Q: Which surface of the target, the addiction module toxin RelE, does this minibinder cover?

RelE sequence: MVTEWSIETYETSGGSKPVDEFIQKQQPKTIAKIIHHNILLRQYGNRLGMPHAKNLGSGLFELRIRGKEEIRIFYCFKQKTVFLLHAFKKQTRKTPQRELEVALKRIEELLT

Starting binder: DDDDDDDDDEFLYRLLSNKDRSSALREFLRRHRADLDPDELEEIARFAASLNRKQFIRFLIRLVFGYGSGSSSASFDRSFIRRLARA

The predicted pose of the binder on its target:
């Protein structure tokens, strides 16, 4: 398989990786879907679009993992690397503003 | 749901089950890491076969994600996999 992109997950100053921890807590079928969608993200990068990925503007993107549980992963690009910023279970039709604010804060840290 | 079919998800789901994991992992590596030679593939599969479920999931996440920090780490590091398998 030809991969054009690298994926990294956001790491706190303390060394923890919240997205990795989130993924590990999910049920096996959900983990499989998350991994599959990230393989697509590695393959297509910024060409990945709906229904799998949504451009939220300002350099922020949303990876959409659907199924029994609705998972969202916010991500951005820096050079040739995809950075997974924040993952959560979508429990309402609207993405809560709090989840968006987490990702926006982390993208600012990454780009400054 | 109808949106969630398919052969790729089934493939990964087999990796996460307690059955047929070793065969599924070899298939996954062959498909997505064609850069590995047969000896490397077998070594990785053997170490992964000894992992418990939590360790194996962490291993898969790192296999898919954990490359591409600011060095030439886009390439798969056999030493990294062996250390992860032992943790």

A: Mostly a helical face, including RelE's Ile31, Ala32, Ile35, His36 and Ile39, plus a neighbouring strand bearing Ile7 and Thr9. All structures and outcomes here are computed, not measured.

Q: What does p.Phe65Gly/p.Tyr67Met do to the binder? Phe65 packs against RelE's Ile7, Thr9, Ile23, Asn38 and Leu84; Tyr67 has no steady contact.

A: The modelled interaction hardly changes, so the starting design stays. Gly65 forms a backbone hydrogen bond with RelE's Ile7, and Met67 grazes its Ser6. These gains may offset the lost packing.

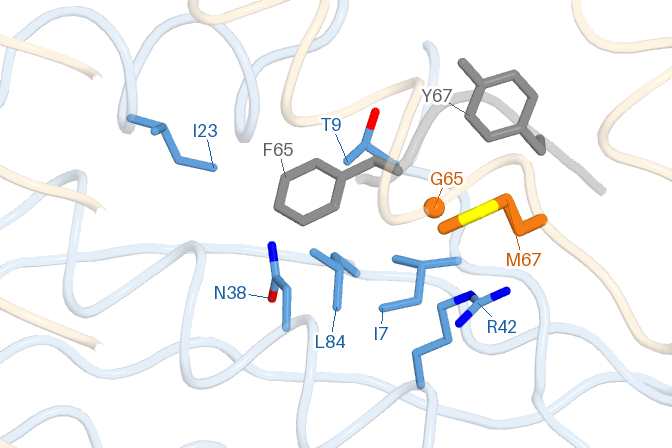
Mutations p.Phe65Gly/p.Tyr67Met near RelE's Ile7, Thr9 and Asn38, with old side chains gray, new ones orange and target residues blue. The close-ups each come from a single predicted structure, whose polar contacts are dashed; some don't hold up in repeat predictions, and the text doesn't count them.

Q: And p.Arg58Tyr/p.Ala74Leu? Arg58, in the fourth helix, rests on RelE's Gln24; Ala74 sits in a loop without a target partner.

A: The pair is expected to make little difference and is dropped. Tyr58 also rests on RelE's Gln24, and Leu74 finds no partner either.

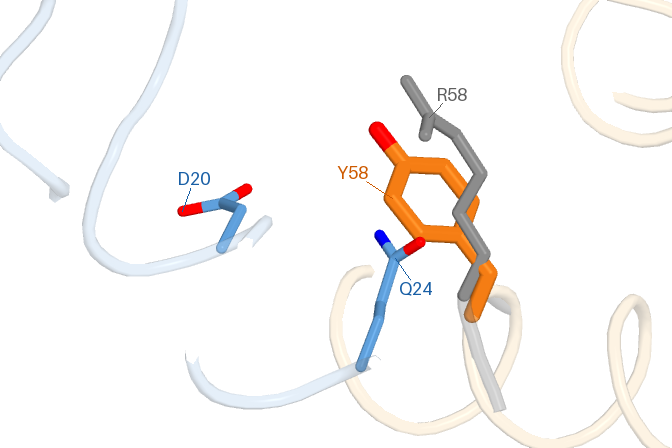
Mutation p.Arg58Tyr beside RelE's Asp20 and Gln24.

Q: What about p.Asp3Ser/p.Asp9Asn, in the first helix? Only Asp9 makes steady contact, hydrogen-bonding to RelE's His36.

A: Predicted binding is about level, and neither is kept. Asn9 merely brushes RelE's Ala32, Lys33 and His36, suggesting that the lost bond is dispensable.

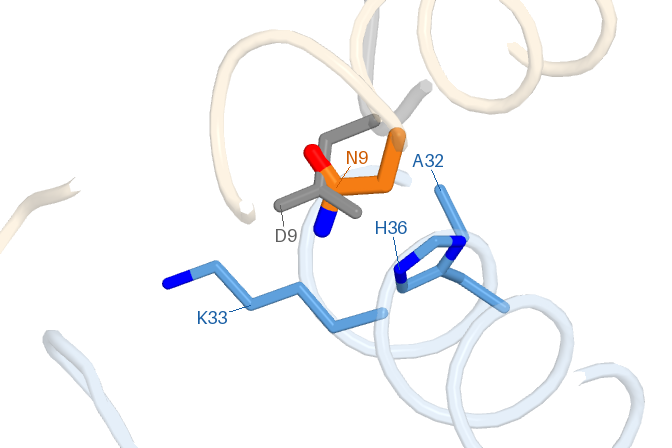
Mutation p.Asp9Asn near RelE's Ala32, Lys33 and His36.

Q: How does p.Arg58Lys alter that contact with RelE's Gln24?

A: The modelled interaction is much the same, so Arg58 stays. Lysine packs there too; several long side chains apparently serve.

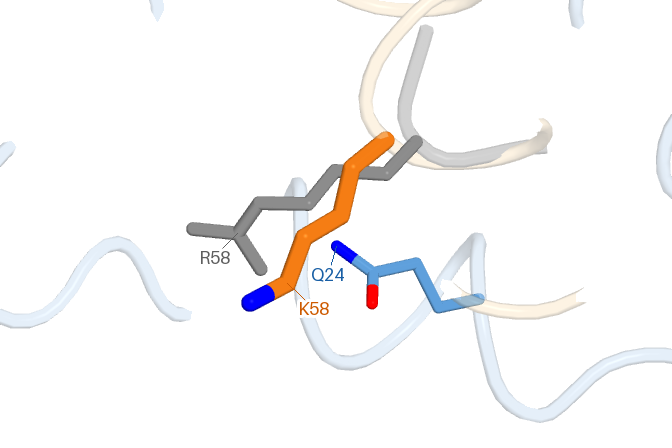
Mutation p.Arg58Lys beside RelE's Gln24.

Q: Leu16, in the first helix, lies against RelE's Pro28, Ile31 and Ala32. What follows from p.Leu16Trp?

A: This design is expected to be a weaker binder, so Leu16 remains. No reliable binding arrangement emerges; the large indole ring may not fit between the helices.

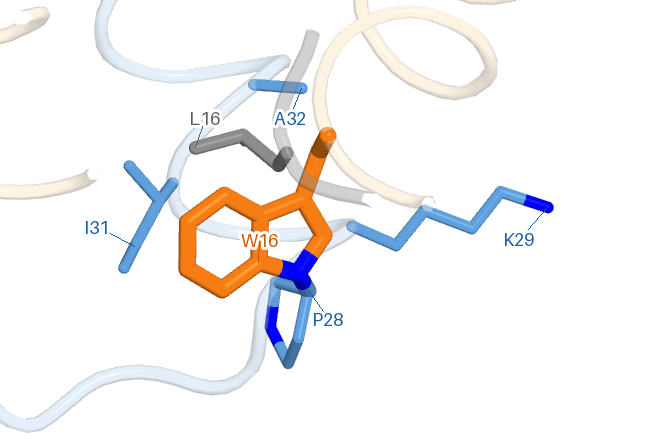
Mutation p.Leu16Trp by RelE's Pro28, Ile31 and Ala32.

Q: Val64, in the fourth helix, packs on RelE's Asn38 and Ile39, and its backbone hydrogen-bonds to RelE's Arg42. What about p.Val64Ser?

A: The modelled interaction gets stronger, making this the best design so far. Ser64 touches RelE's Ile35 and hydrogen-bonds to its Asn38. The binder shifts, bringing Ile61 onto the target's Gln24, Ile31 and Ile35. A small hydroxyl side chain probably allows both the bond and this seating.

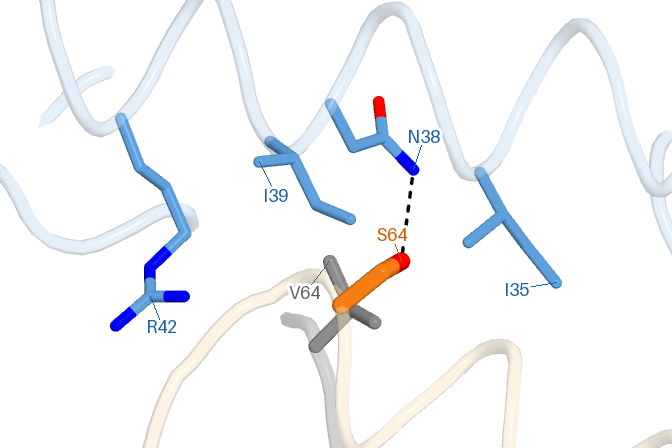
Mutation p.Val64Ser among RelE's Ile35, Asn38, Ile39 and Arg42.

Q: With Ser64 contacting RelE's Ile35 and Asn38, how does p.Ser64Glu fare?

A: It is expected to hurt badly and is discarded. The binder has no dependable placement, perhaps because a long, charged side chain cannot occupy serine's space.

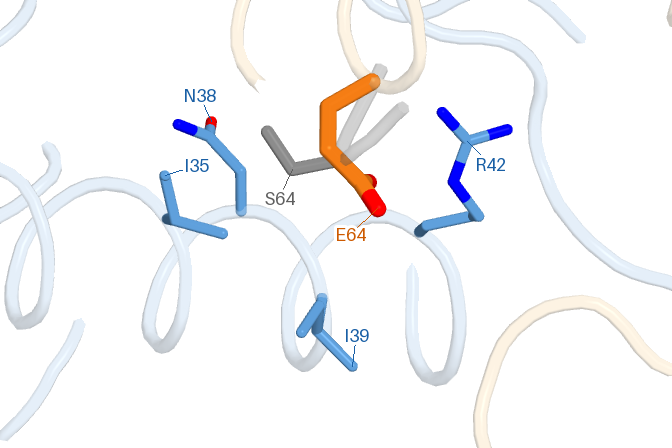
Mutation p.Ser64Glu near RelE's Ile35, Asn38 and Arg42.

Q: And p.Tyr13Asn/p.Ser64Asp? Tyr13 covers RelE's Pro28 and Lys29, while Ser64 bonds to its Asn38.

A: The modelled interaction gets weaker, so both are dropped. Asn13 only skims its neighbours, Asp64 grazes RelE's Arg42, and a shift costs Ile61 its newly gained packing. Either mutation could be responsible.

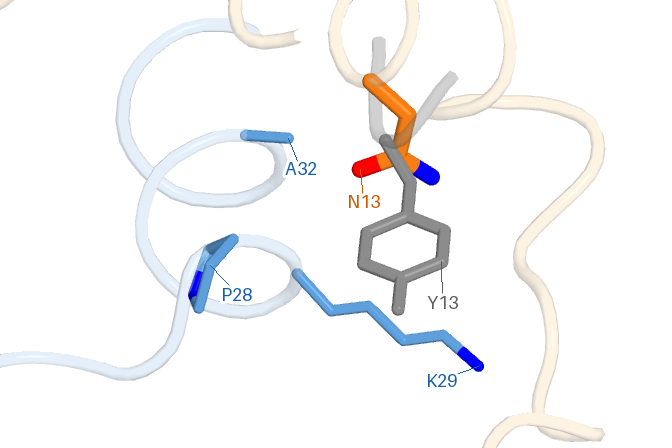
Mutation p.Tyr13Asn by RelE's Pro28, Lys29 and Ala32.

Q: Phe65 now has a backbone bond to RelE's Ile7 and packs on its Ile7, Thr9, Asn38 and Leu84. What does p.Phe65Thr do?

A: It is expected to hurt, and Phe65 stays. Thr65 keeps the backbone bond but packs only on the target's Ile7. Its short, branched side chain may replace the ring poorly in this setting.

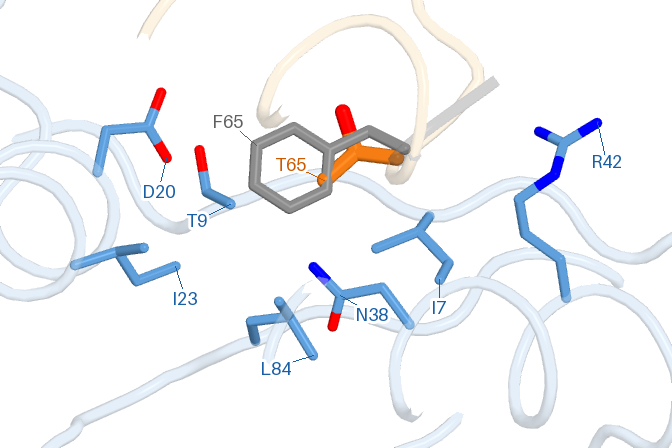
Mutation p.Phe65Thr near RelE's Ile7, Thr9, Asn38 and Leu84.

Q: What about p.Phe65Tyr/p.Gly68Pro, changing that same ring and a loop glycine that brushes RelE's Ser6?

A: This is expected to be a stronger binder and becomes the best design so far. Tyr65 retains the backbone bond, packs on RelE's Ile7, Thr9 and Asp20, and hydrogen-bonds to that aspartate. Pro68 still brushes the target's Ser6. The added hydroxyl, a stiffer loop, or both could account for it.

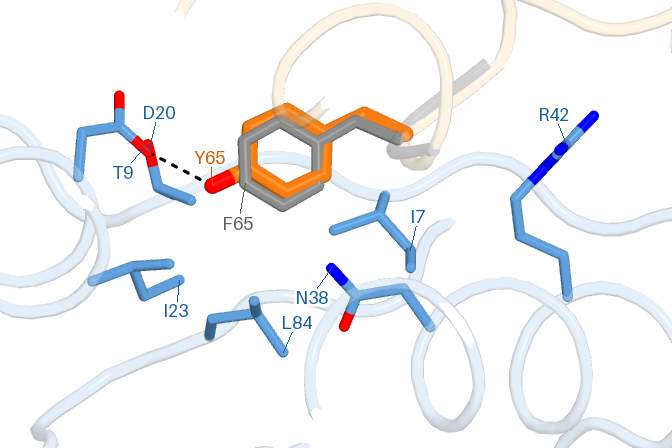
Mutation p.Phe65Tyr beside RelE's Ile7, Thr9 and Asp20.

Q: Then p.Lys54Asn/p.Tyr65Gly? Lys54 has no steady partner, and Tyr65 spans RelE's Ile7, Thr9 and Asp20.

A: The modelled interaction gets far weaker; neither is retained. Asn54 grazes RelE's Gln24, Gly65 keeps only the backbone bond, and Ile61 loses packing as the binder moves. Glycine was tolerated earlier, but alongside Val64 and Met67, so context may matter.

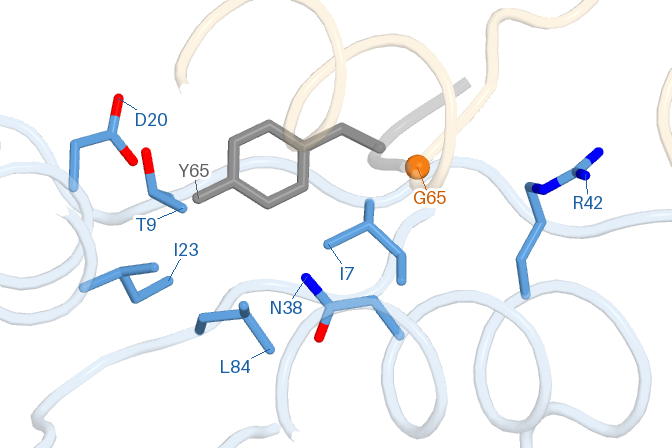
Mutation p.Tyr65Gly near RelE's Ile7, Thr9 and Asp20.

Q: How about p.Asp9Val/p.Leu41Arg? Asp9 bonds to RelE's His36; Leu41, in the third helix, makes no steady target contact.

A: Together they are expected to help, giving a new best design so far. Val9 packs on RelE's Lys29, Lys33 and His36, and the binder's Glu10 gains a salt bridge to that Lys29. Valine plausibly suits the lysines' nonpolar stems, though Arg41, still without target contact, could contribute indirectly.

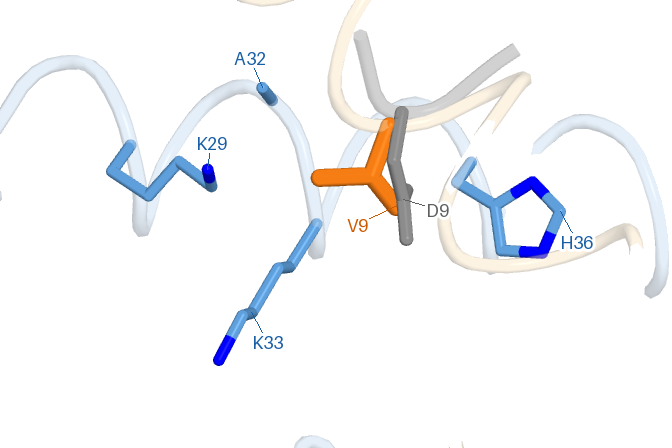
Mutation p.Asp9Val among RelE's Lys29, Lys33 and His36.

Q: His32, in the second helix, leans on RelE's Ile39, and Gly66 grazes its Arg42. What happens with p.His32Asp/p.Gly66Glu?

A: A weaker binder is expected, so both are set aside. Asp32 loses its contact, and Glu66 forms no salt bridge with RelE's Arg42. A carboxylate probably suits the target's isoleucine poorly, but the effects cannot be separated.

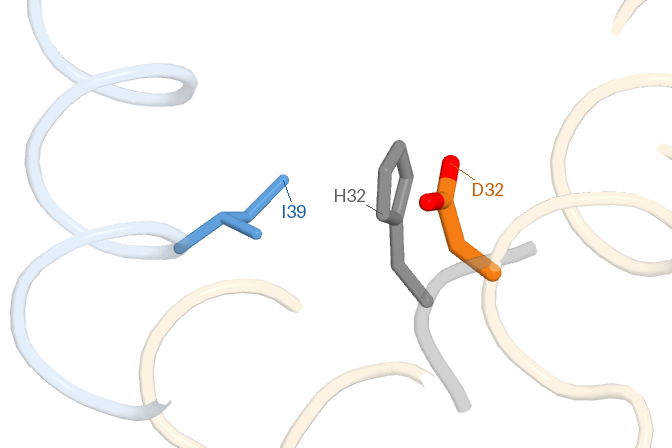
Mutation p.His32Asp near RelE's Ile39.

Q: And p.Leu16Val/p.Ser64Asn? Leu16 now meets RelE's Ile31, Ala32 and Ile35, and Ser64 its Ile35 and Asn38.

A: The modelled interaction gets weaker, and the pair is dropped. Val16 packs on RelE's Pro28, Ile31 and Ala32, while Asn64 loses serine's hydrogen bond. The binder shifts, breaking Tyr65's backbone bond. Crowding at position 64 would fit, though valine may share the blame.

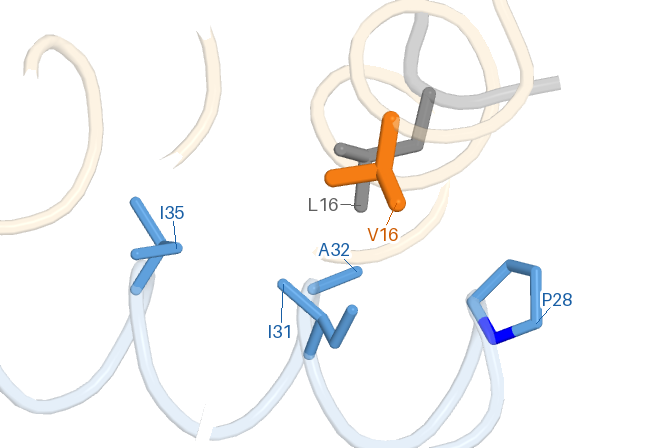
Mutation p.Leu16Val by RelE's Pro28, Ile31, Ala32 and Ile35.

Q: What of p.His32Leu/p.Tyr65Gly, replacing the histidine on RelE's Ile39 and the tyrosine bonded to its Ile7 and Asp20?

A: They are expected to hurt greatly and are not kept. Leu32 preserves its contact, but Gly65 has just the backbone bond, and Ile61 slips off RelE's Ile31 and Ile35. Glycine seems the likelier cause.

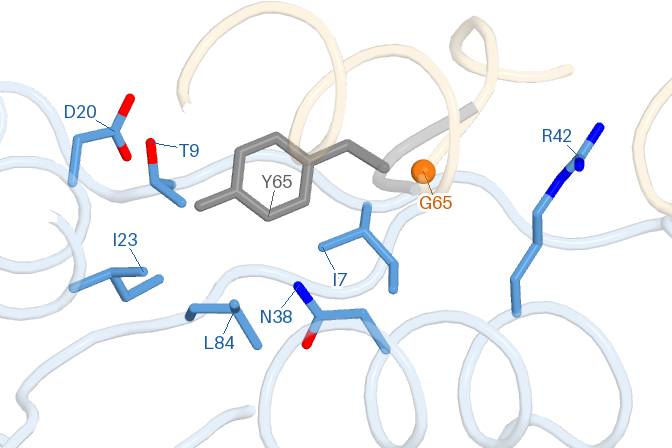
Mutation p.Tyr65Gly near RelE's Ile7, Asp20, Asn38 and Leu84.

Q: Tyr13 lies on RelE's Pro28 and Lys29, and Leu60 on its Ile35. How does p.Tyr13Ile/p.Leu60Tyr fare?

A: This design is expected to be a much weaker binder and is discarded. Tyr60 still meets RelE's Ile35, but Ile13 reaches only its Lys29, which loses contact with the binder's Val9 and Glu10. A disturbed first helix or extra bulk at position 60 might explain it.

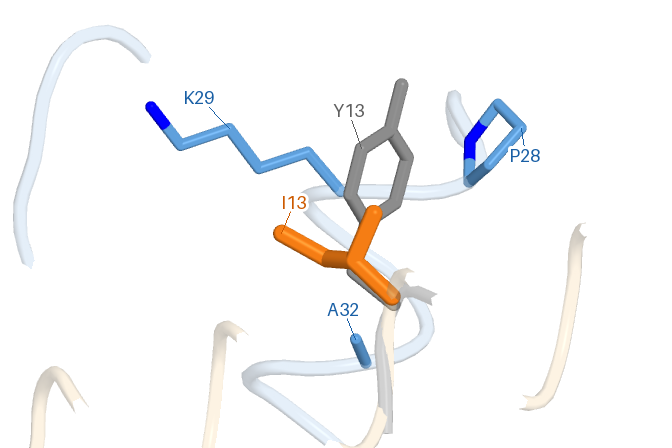
Mutation p.Tyr13Ile beside RelE's Pro28 and Lys29.

Q: And p.Leu60Thr/p.Tyr65Gln? Leu60 touches RelE's Ile35; Tyr65 reaches its Ile7, Thr9, Asp20, Asn38 and Leu84.

A: The modelled interaction gets stronger, and this becomes the best design so far. Thr60 only grazes RelE's Ile35, while Gln65 keeps just the backbone bond and packing with its Ile7. The contacts do not explain the gain, and neither mutation can be credited alone.

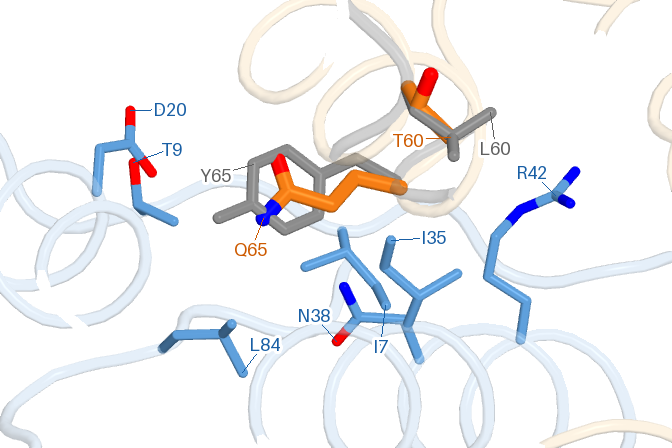
Mutations p.Leu60Thr/p.Tyr65Gln near RelE's Ile7, Asp20 and Ile35.

Q: Gln65 bonds to and packs on RelE's Ile7. What does p.Gln65Gly do?

A: It is expected to hurt severely, so Gln65 stays. The backbone bond survives, but the packing goes, as do hydrogen bonds from the binder's Asp5 and Asp8 to RelE's His52 and His36, respectively. In this background, a side chain may steady the helix end and thereby the whole interface.

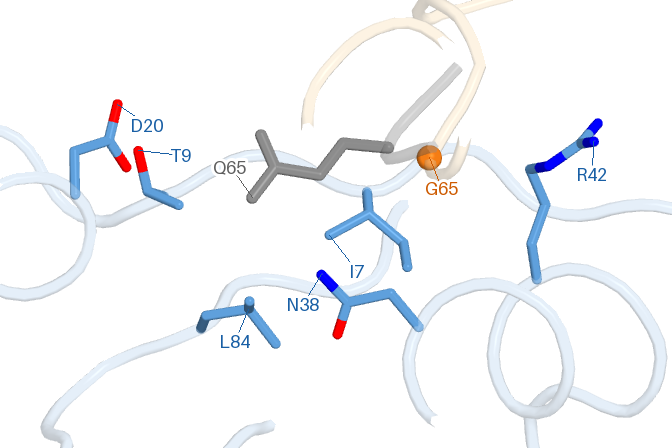
Mutation p.Gln65Gly near RelE's Ile7 and Thr9.

Q: Which design is best overall?

A: The one carrying p.Asp9Val/p.Leu41Arg/p.Leu60Thr/p.Val64Ser/p.Phe65Gln/p.Gly68Pro. It is expected to be a far stronger binder than the start, with a confidently predicted interface.

Final binder: DDDDDDDDVEFLYRLLSNKDRSSALREFLRRHRADLDPDEREEIARFAASLNRKQFIRFTIRLSQGYPSGSSSASFDRSFIRRLARA

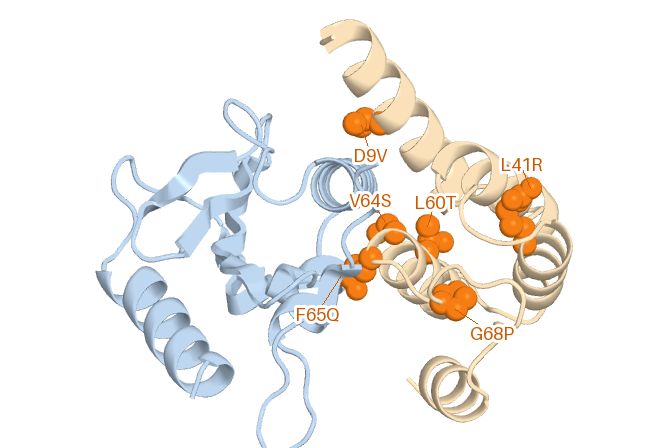
The final complex, with RelE pale blue, the binder pale orange and side chains that differ from the start as orange spheres.

Q: What does this target want from a binder?

A: The predictions favor nonpolar packing over RelE's Ile31, Ala32 and Ile35, supplied by the binder's Leu12, Leu16, Ile57 and Ile61. Around that core, Tyr13 covers the target's Pro28, Val9 and Glu10 engage its Lys29, Asp5 and Asp8 bond to its His36, and His32 rests on its Ile39.

They favor a small serine at binder position 64, bonding to RelE's Asn38. Position 65 pairs its backbone with RelE's Ile7 and does best with a substantial side chain: tyrosine alongside Pro68, or glutamine with Thr60 added. Position 58 tolerates arginine, lysine or tyrosine.

They disfavor tryptophan at 16, glutamate at 64 and, once Ser64 is present, threonine or glycine at 65. Aspartate or asparagine at 64, aspartate at 32 and replacements for Tyr13 also look unfavorable, though each appears only alongside another mutation.